Redesigning an antibody against a Haloferuviridae endonuclease

The surface in question combines short strands, neighbouring helices and loops, and the C-terminal end of the modelled chain, with hydrophobic side chains lying among polar and charged ones. It belongs to an endonuclease from an unclassified Haloferuviridae virus. All structures and outcomes here were computed, and none was checked by experiment.

Target sequence: MTDKANRVYHSWLQSLSQAGWNADKVDSIKFNHGSETAKHQHAKVATAHILRNAGYRIDTEVTHPERGEIDVIAIPTKESQEPFAVELETSPTPETTQDKLERYYDGTPFVECYVVNLSKVGTDVIEMRKDIQMQL

Starting antibody Fv: VH: QVHLEESGGGLVKPGGSLRLSCVASGFTFDDYWMSWIRQAPGKGLEWLSYIGFDNSSISNADSMKGRFTISRDNARSSLYLQVHSLRVEDTAVYYCARSNDPFLPPPGAFDHWGQGTLVTVSS VL: QSALTQPPSASGTPGQRVTISCSGSSSNSYISRVHWYQQLPGTAPKLLIYSNNKRPSGVPDRFSGSRSGTSASLAISGLRSEDEADYYCAAWDQYNLVYVFGTGTKVTVL

Modelled complex:
């Protein structure tokens, strides 16, 4: 990673921290012990790889003391990019999706929150990646 | 500077077929999701299809099913729409459009549009 | 195909503020990131606002967007004759995996 990309990345980490998000300073994939299904774990890894291939660094299981927990965040490495969140949901509804958007979008550095509907995502590795890409 | 140029429109009889093309320049075509949108005379915009970085990632409106096929040729920086079994209600200007960020996941905004190509379906 | 509802027309005199609403139906009421397009007569659409409230380079700041709940709004302040155009909202319906344009609003400058 270039020095410029590192400066962009760390600048966004600082902005997220100032907004109350507990994000690691290490590009990492973390799993929720004891309450996360295998499909959710696989989807998280697939999402992280899609975003890394698009030039983002990622963090997972990112918490905010008042807003909750985000499955995956995309952290820019280029000045033309903006940070966004991804939620992996088994069966989202319009109401639950809207609640997530208000919780994560309003007053935060995140410009977008994508809600991936896992009920429309296959379990085959190749198909899972394609199905998630179509929803991001 | 980003440029999209559609072609392949024209007058066709009901039941006919056309292949619409969109040639891209001024950006790395391979890195962008692309779309076709149409507009019937005096009507609003109708999204038809979204295509990802290759031909394996396609989302279509219901109005396309069975009759229209989107594809892309990255080596030629070209987007295509094959239209079959045309009806009078398919008369429209057909636009090619590019997603607004090569690194944001679609579906985003369309930040560049071609000038459109007119398809007229008339007996 | 899902639709986003806009008023068919809006009007104002030069210098006034005009607002345009955009809302989904109950069957496709998801509105997360709303984009706005301006279409001048006889031309292709042009991106005016993206992701609810962001302006692309070159769009004057008298154009602004907002979202509240399941509705979005475009505001044109300091209305000018060159703003006479059709305006469309748009959003991705991630439940049905389709992109949806609004019904369109014709803005007339009186």
């Amino acid at each position: 990673m270039t020095d410029k990309a590192n400066r962009v990345y760390h600048s966004w980490l600082q902005s997220l921290s100032q907004a109350g998000w507990n994000a690691d300073k290490v590009d990492s994939i973390k799993f929720n012990h004891g309450s996360e299904t295998a499909k959710h774990q696989h989807a998280k890894v697939a999402t992280a790889h899609i975003l890394r291939n698009a030039g983002y660094r990622i963090d997972t299981e990112v918490t905010h003391p008042e807003r909750g927990e985000i499955d995956v965040i995309a952290i820019p490495t280029k000045e033309s990019q903006e940070p966004f969140a991804v939620e992996l949901e088994t069966s989202p509804t319009p109401e639950t999706t809207q609640d997530k958007l208000e919780r994560y979008y309003d007053g935060t550095p995140f410009v977008e929150c994508y809600v991936v509907n896992l009920s429309k995502v296959g379990t085959d590795v190749i198909e899972m990646r394609k199905d998630i890409q179509m929803q991001l | 500077q980003v440029h999209l140029e559609e072609s392949g429109g024209g007058l066709v009889k009901p039941g006919g077929s056309l292949r619409l093309s969109c040639v891209a320049s001024g950006f790395t075509f391979d890195d962008y999701w692309m779309s076709w949108i149409r507009q019937a005379p005096g009507k609003g915009l109708e999204w038809l299809s979204y295509i990802g970085f290759d031909n394996s990632s396609i989302s279509n409106a219901d109005s396309m099913k069975g009759r229209f096929t989107i594809s892309r040729d990255n080596a030629r920086s070209s987007l295509y729409l094959q239209v079959h079994s045309l009806r009078v209600e398919d008369t429209a200007v057909y636009y090619c459009a590019r997603s607004n960020d090569p690194f944001l996941p679609p579906p985003g905004a369309f930040d560049h549009w071609g000038q459109g190509t007119l398809v007229t379906v008339s007996s | 195909q899902s639709a986003l509802t806009q008023p068919p027309s809006a009007s104002g005199t030069p210098g006034q503020r005009v607002t345009i609403s955009c809302s989904g139906s109950s069957s496709n009421s998801y509105i997360s990131r709303v984009h706005w397009y301006q279409q001048l007569p006889g031309t292709a659409p042009k991106l005016l606002i993206y992701s609810n409230n962001k302006r692309p380079s070159g769009v004057p700041d008298r154009f602004s967007g907002s979202r509240s709940g399941t509705s979005a709004s475009l505001a044109i302040s300091g209305l000018r004759s060159e703003d006479e155009a059709d305006y469309y909202c748009a959003a991705w319906d991630q439940y049905n995996l389709v992109y949806v344009f609004g019904t369109g609003t014709k803005v007339t400058v009186l």

HC and LC mark the antibody's heavy and light chains, each numbered sequentially, and residues without either label belong to the target. Each design was compared with the reference, the best design so far. The first reference was the starting antibody, which could not be placed reliably on the target.

1. The first design combined HC S57D in CDR-H2, HC L104I in CDR-H3 and LC Y30F in CDR-L1. None of the old residues had a known partner. The set was expected to hurt binding, and the placement remained too uncertain to show why.

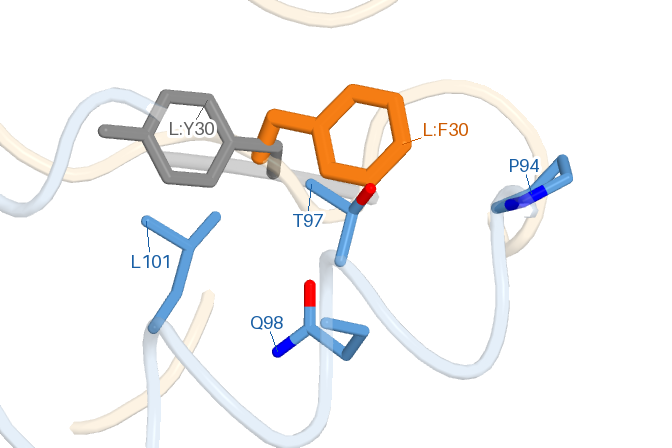
LC Y30F near Pro94, Thr97, Gln98 and Leu101, with the old binder laid onto the new pose; in close-ups the old side chain is gray, the new one orange and the target blue. Throughout, dashed lines are the polar contacts of just the one model drawn; only those that persist from model to model count as bonds in the text.

2. HC I58A in CDR-H2 and LC I31S in CDR-L1 shortened two isoleucines with no established contacts. Together they were predicted to hurt. No dependable pose emerged, and their effects could not be separated.

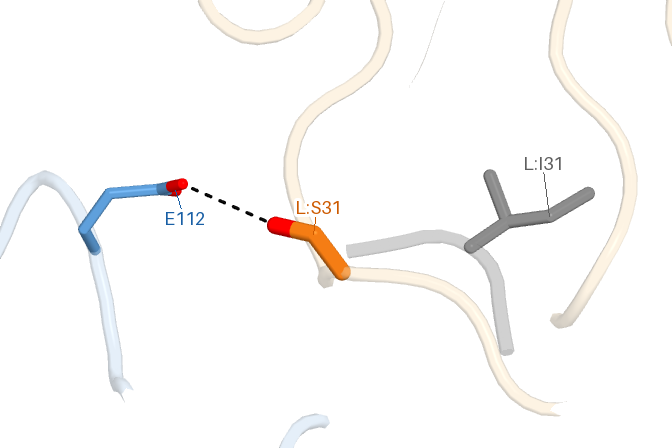
LC I31S near Glu112, with the old binder superposed on the new pose.

3. LC R33P replaced a CDR-L1 arginine whose contacts were unknown. This lone substitution was expected to hurt. The pose stayed unresolved, but proline removes a positive charge and a backbone hydrogen-bond donor, and either loss may have mattered.

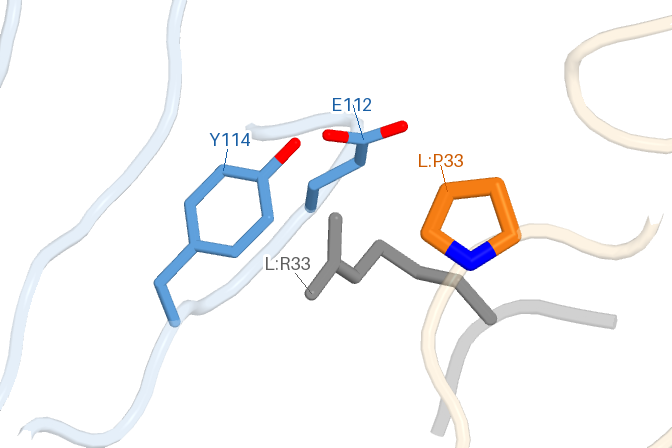
LC R33P with Glu112 and Tyr114.

4. HC F53P in CDR-H2, HC P105A in CDR-H3 and LC S29I in CDR-L1 changed residues with no assigned partners. The prediction was that they would hurt. Moving prolines can reshape loops, but there was no trustworthy interface in which to check this.

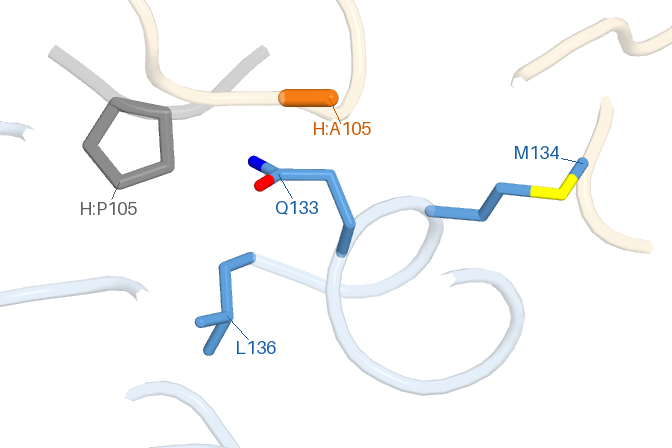
HC P105A near Gln133, Met134 and Leu136, with the old binder overlaid on the new pose.

5. LC S32D made CDR-L1 more acidic, replacing a serine with no known contact. The aspartate was expected to hurt. Repulsion from an acidic part of the target was one possibility, though the placement was still unreliable.

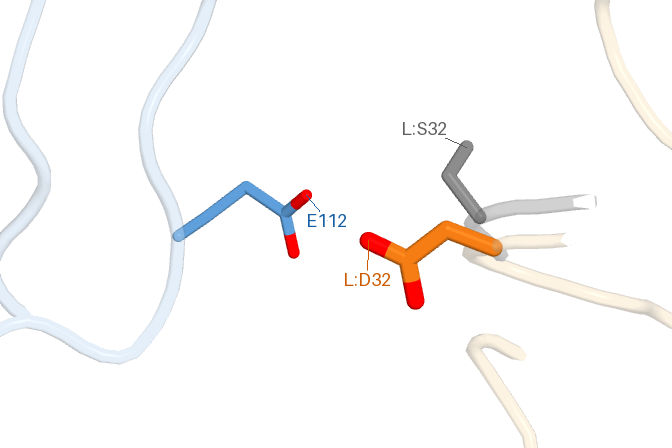
LC S32D near Glu112, with the old binder laid onto the new pose.

6. HC S56R in CDR-H2 and LC L97F in CDR-L3 enlarged two side chains whose partners were undetermined. In the prediction, the pair hurt. Neither new residue gained a contact that could be trusted.

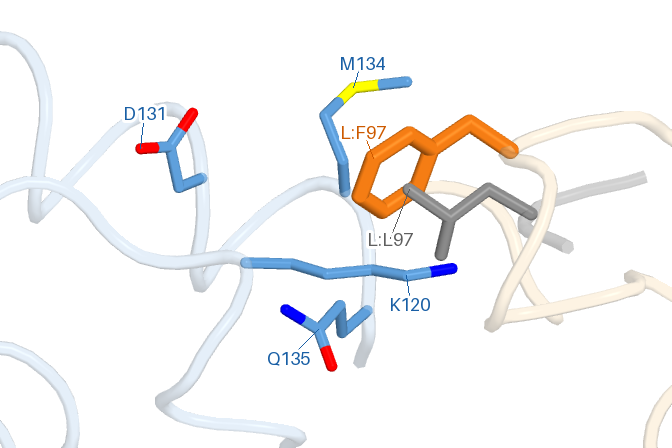
LC L97F with Lys120, Asp131, Met134 and Gln135.

7. LC Y30F returned alongside LC N52Y and LC K54Y in CDR-L2, all at positions without defined contacts. This more aromatic light chain was expected to hurt binding. Its pose was uncertain, leaving the cause open.

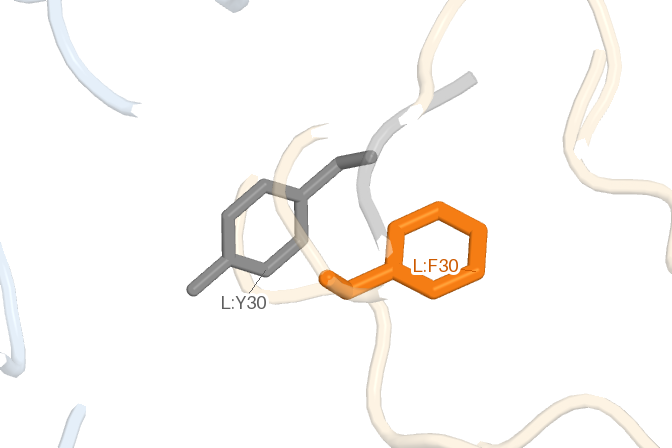
LC Y30F, with the old binder overlaid on the new pose and no target residue close enough to draw.

8. LC S51D added a negative charge to CDR-L2, where the serine had no identified partner. On its own, it was predicted to hurt. Charge repulsion was again conceivable, but no reliable structure supported it.

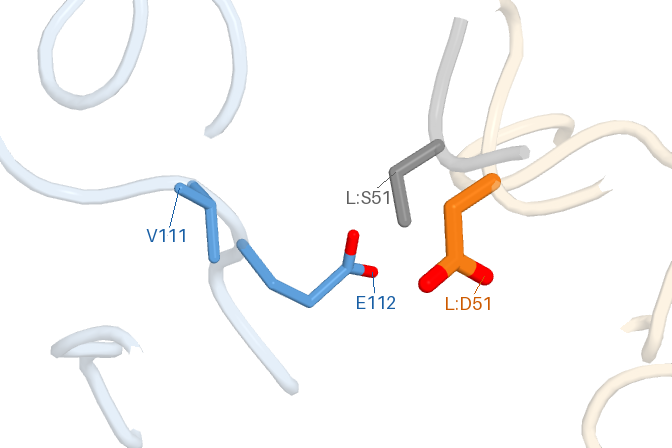
LC S51D with Val111 and Glu112.

9. HC P105I and LC S32I joined LC S51D, replacing a proline and two serines with unknown contacts. The combination was expected to hurt. Even with the added hydrophobic surface, the antibody had no convincing placement.

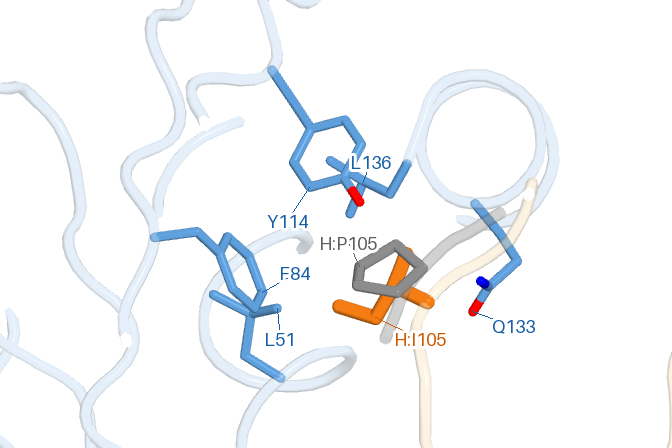
HC P105I with Leu51, Phe84, Tyr114, Gln133 and Leu136.

10. LC S32A came with LC Y95D in CDR-L3, and neither old residue had an established partner. The modelled effect was to hurt binding. The unresolved interface offered no explanation, and the starting antibody remained the reference.

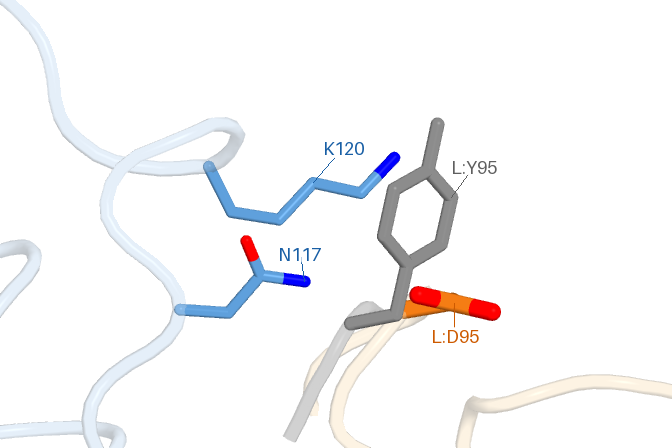
LC Y95D near Asn117 and Lys120, with the old binder superposed on the new pose.

11. HC P106T replaced a proline with no known contacts in proline-rich CDR-H3. It was expected to help, and the design became the reference. A credible pose appeared, with HC Thr106 lying against Gln133, Met134, Gln135 and Leu136 and hydrogen-bonding to the Leu136 backbone. Threonine offers a hydroxyl and a backbone NH, both absent in proline, which probably let the loop grip the end of the target chain.

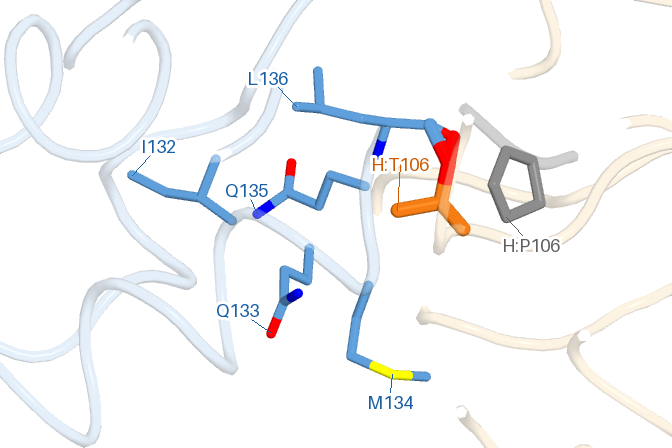
HC P106T with Ile132, Gln133, Met134, Gln135 and Leu136.

12. HC L104F enlarged a leucine that rested on Phe84, while LC S27R replaced a CDR-L1 serine that grazed Pro94. The two were predicted to hurt, so neither was kept. HC Phe104 reached Leu51, Tyr56 and Leu136 as well as Phe84, but neighbouring HC Pro105 lost its packing on Ile50. LC Arg27 still only brushed Pro94. The ring may have displaced the loop, although the arginine could also have been responsible.

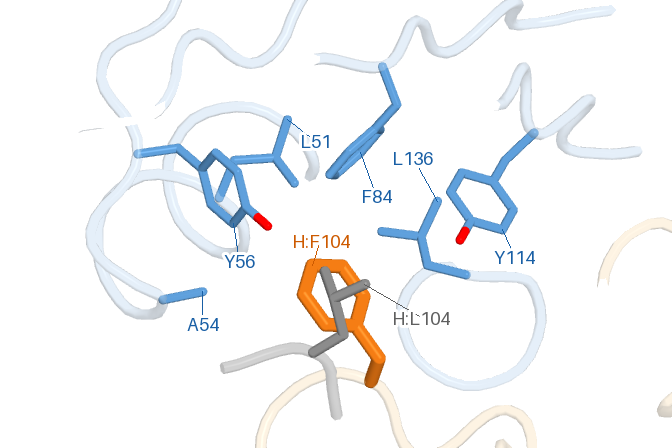
HC L104F with Leu51, Ala54, Tyr56, Phe84, Tyr114 and Leu136.

13. HC T106Y, LC S29R and LC S51F all added bulk. HC Thr106 had held the stretch from Gln133 to Leu136, LC Ser29 had skimmed Pro94, and LC Ser51 had no lasting contact. This design was expected to hurt badly and was discarded. The pose became unreliable again. Tyrosine may have been too large to sit close to the target backbone, but it was not tested alone.

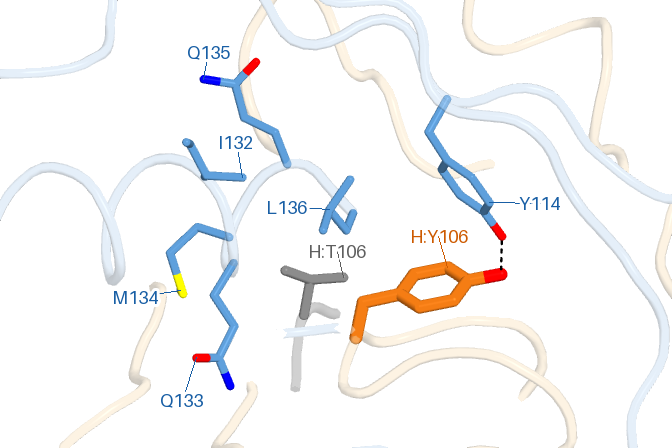
HC T106Y with Tyr114 and the stretch from Ile132 to Leu136.

14. HC P107S was combined with LC I31S and LC S32R. HC Pro107 had lightly touched Met134, LC Ile31 had no persistent partner, and LC Ser32 had grazed Cys113. The trio was expected to help greatly and became the reference. In a shifted pose, HC Ser107 hydrogen-bonded to Tyr114 and LC Ser31 to Glu112, while LC Arg32 lay against Tyr105 and bonded to Glu112 through its backbone. Elsewhere, HC Phe103 gained a backbone hydrogen bond to Gln133, HC Leu104 reached Leu136, and LC Ser29 bonded to the Pro94 backbone. HC Pro105 left Ile50, and LC Tyr30 left Thr97 and Leu101. Polar groups plausibly suited the area around Glu112 and Tyr114, though no single substitution could be credited. LC I31S had also been in design 2, so its value may depend on context.

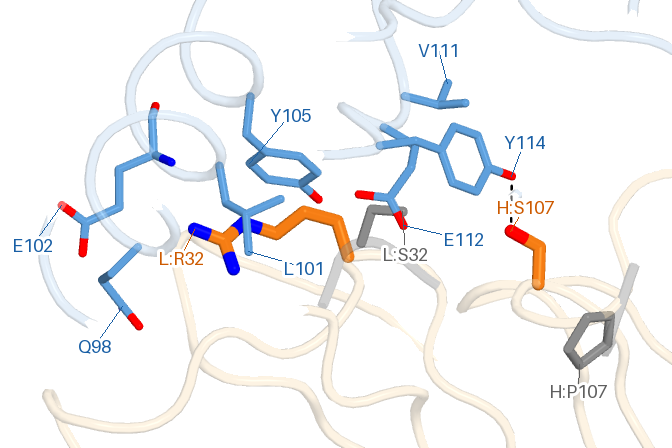
LC S32R and HC P107S near Tyr105, Val111, Glu112 and Tyr114, with the old binder laid onto the new pose.

15. HC F103D was paired with LC S29I. HC Phe103 had rested on Ala54 and bonded to Gln133 through its backbone, while LC Ser29 had bonded to the Pro94 backbone and touched Thr97. The pair was predicted to help, and both were carried forward. HC Asp103 kept the same contacts, suggesting that the ring was dispensable, whereas LC Ile29 had no stable partner. HC Thr106 added a hydrogen bond to the Gln135 backbone, LC Ser26 met Gln98, and LC Tyr30 regained Leu101. LC Ser31 and LC Arg32 lost their earlier hydrogen bonds to Glu112. The gain may have come from the loops resettling, since the new side chains' own contacts did not explain it.

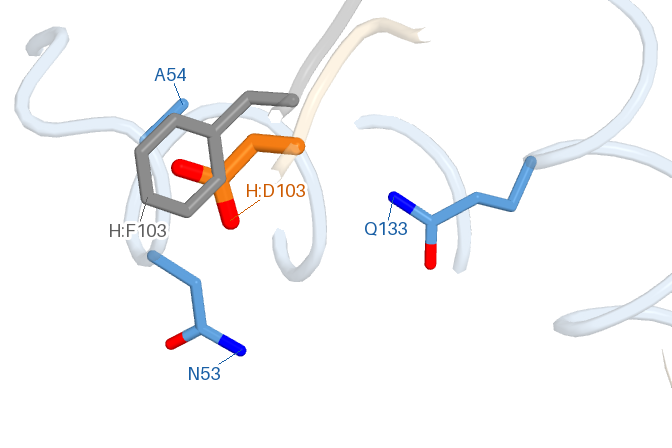
HC F103D with Asn53, Ala54 and Gln133.

Design 15 was the best overall, with a confidently modelled interface and far better predicted binding than the start. It carried HC F103D, P106T and P107S, together with LC S29I, I31S and S32R.

Final antibody Fv: VH: QVHLEESGGGLVKPGGSLRLSCVASGFTFDDYWMSWIRQAPGKGLEWLSYIGFDNSSISNADSMKGRFTISRDNARSSLYLQVHSLRVEDTAVYYCARSNDPDLPTSGAFDHWGQGTLVTVSS VL: QSALTQPPSASGTPGQRVTISCSGSSSNIYSRRVHWYQQLPGTAPKLLIYSNNKRPSGVPDRFSGSRSGTSASLAISGLRSEDEADYYCAAWDQYNLVYVFGTGTKVTVL

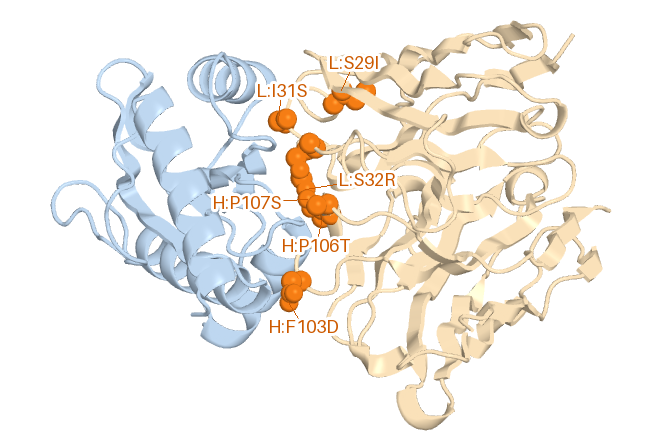
The final complex, with the target pale blue, the binder pale orange and side chains that differ from the start shown as orange spheres.

The predictions favor a CDR-H3 with small, polar side chains at HC 106 and 107. HC Thr106, the only improvement isolated by a single substitution, hydrogen-bonded to the backbone of Gln135 and Leu136, and HC Ser107 bonded to Glu112 and Tyr114. Hydrophobic packing supported them, with HC Leu104 on Phe84 and Leu136, and HC Trp33 on Gln133 and Met134.

On the light chain, the models favor positive charge facing the target's glutamates. LC Arg32 and LC Arg33 formed salt bridges with Glu112, and LC Arg33 and LC Lys54 did so with Glu82. A small LC Ser31 paired backbone to backbone with Cys113, LC Gln94 bonded to the backbone of Cys113 and Val115, and LC Tyr30 covered Leu101 and Glu102.

The predictions argue against proline at HC 106 or LC 33 and aspartate at LC 32 or 51, although those designs lacked reliable poses. Aromatic rings at HC 104 and 106 also look best avoided, with the caution that both were tried only alongside other substitutions.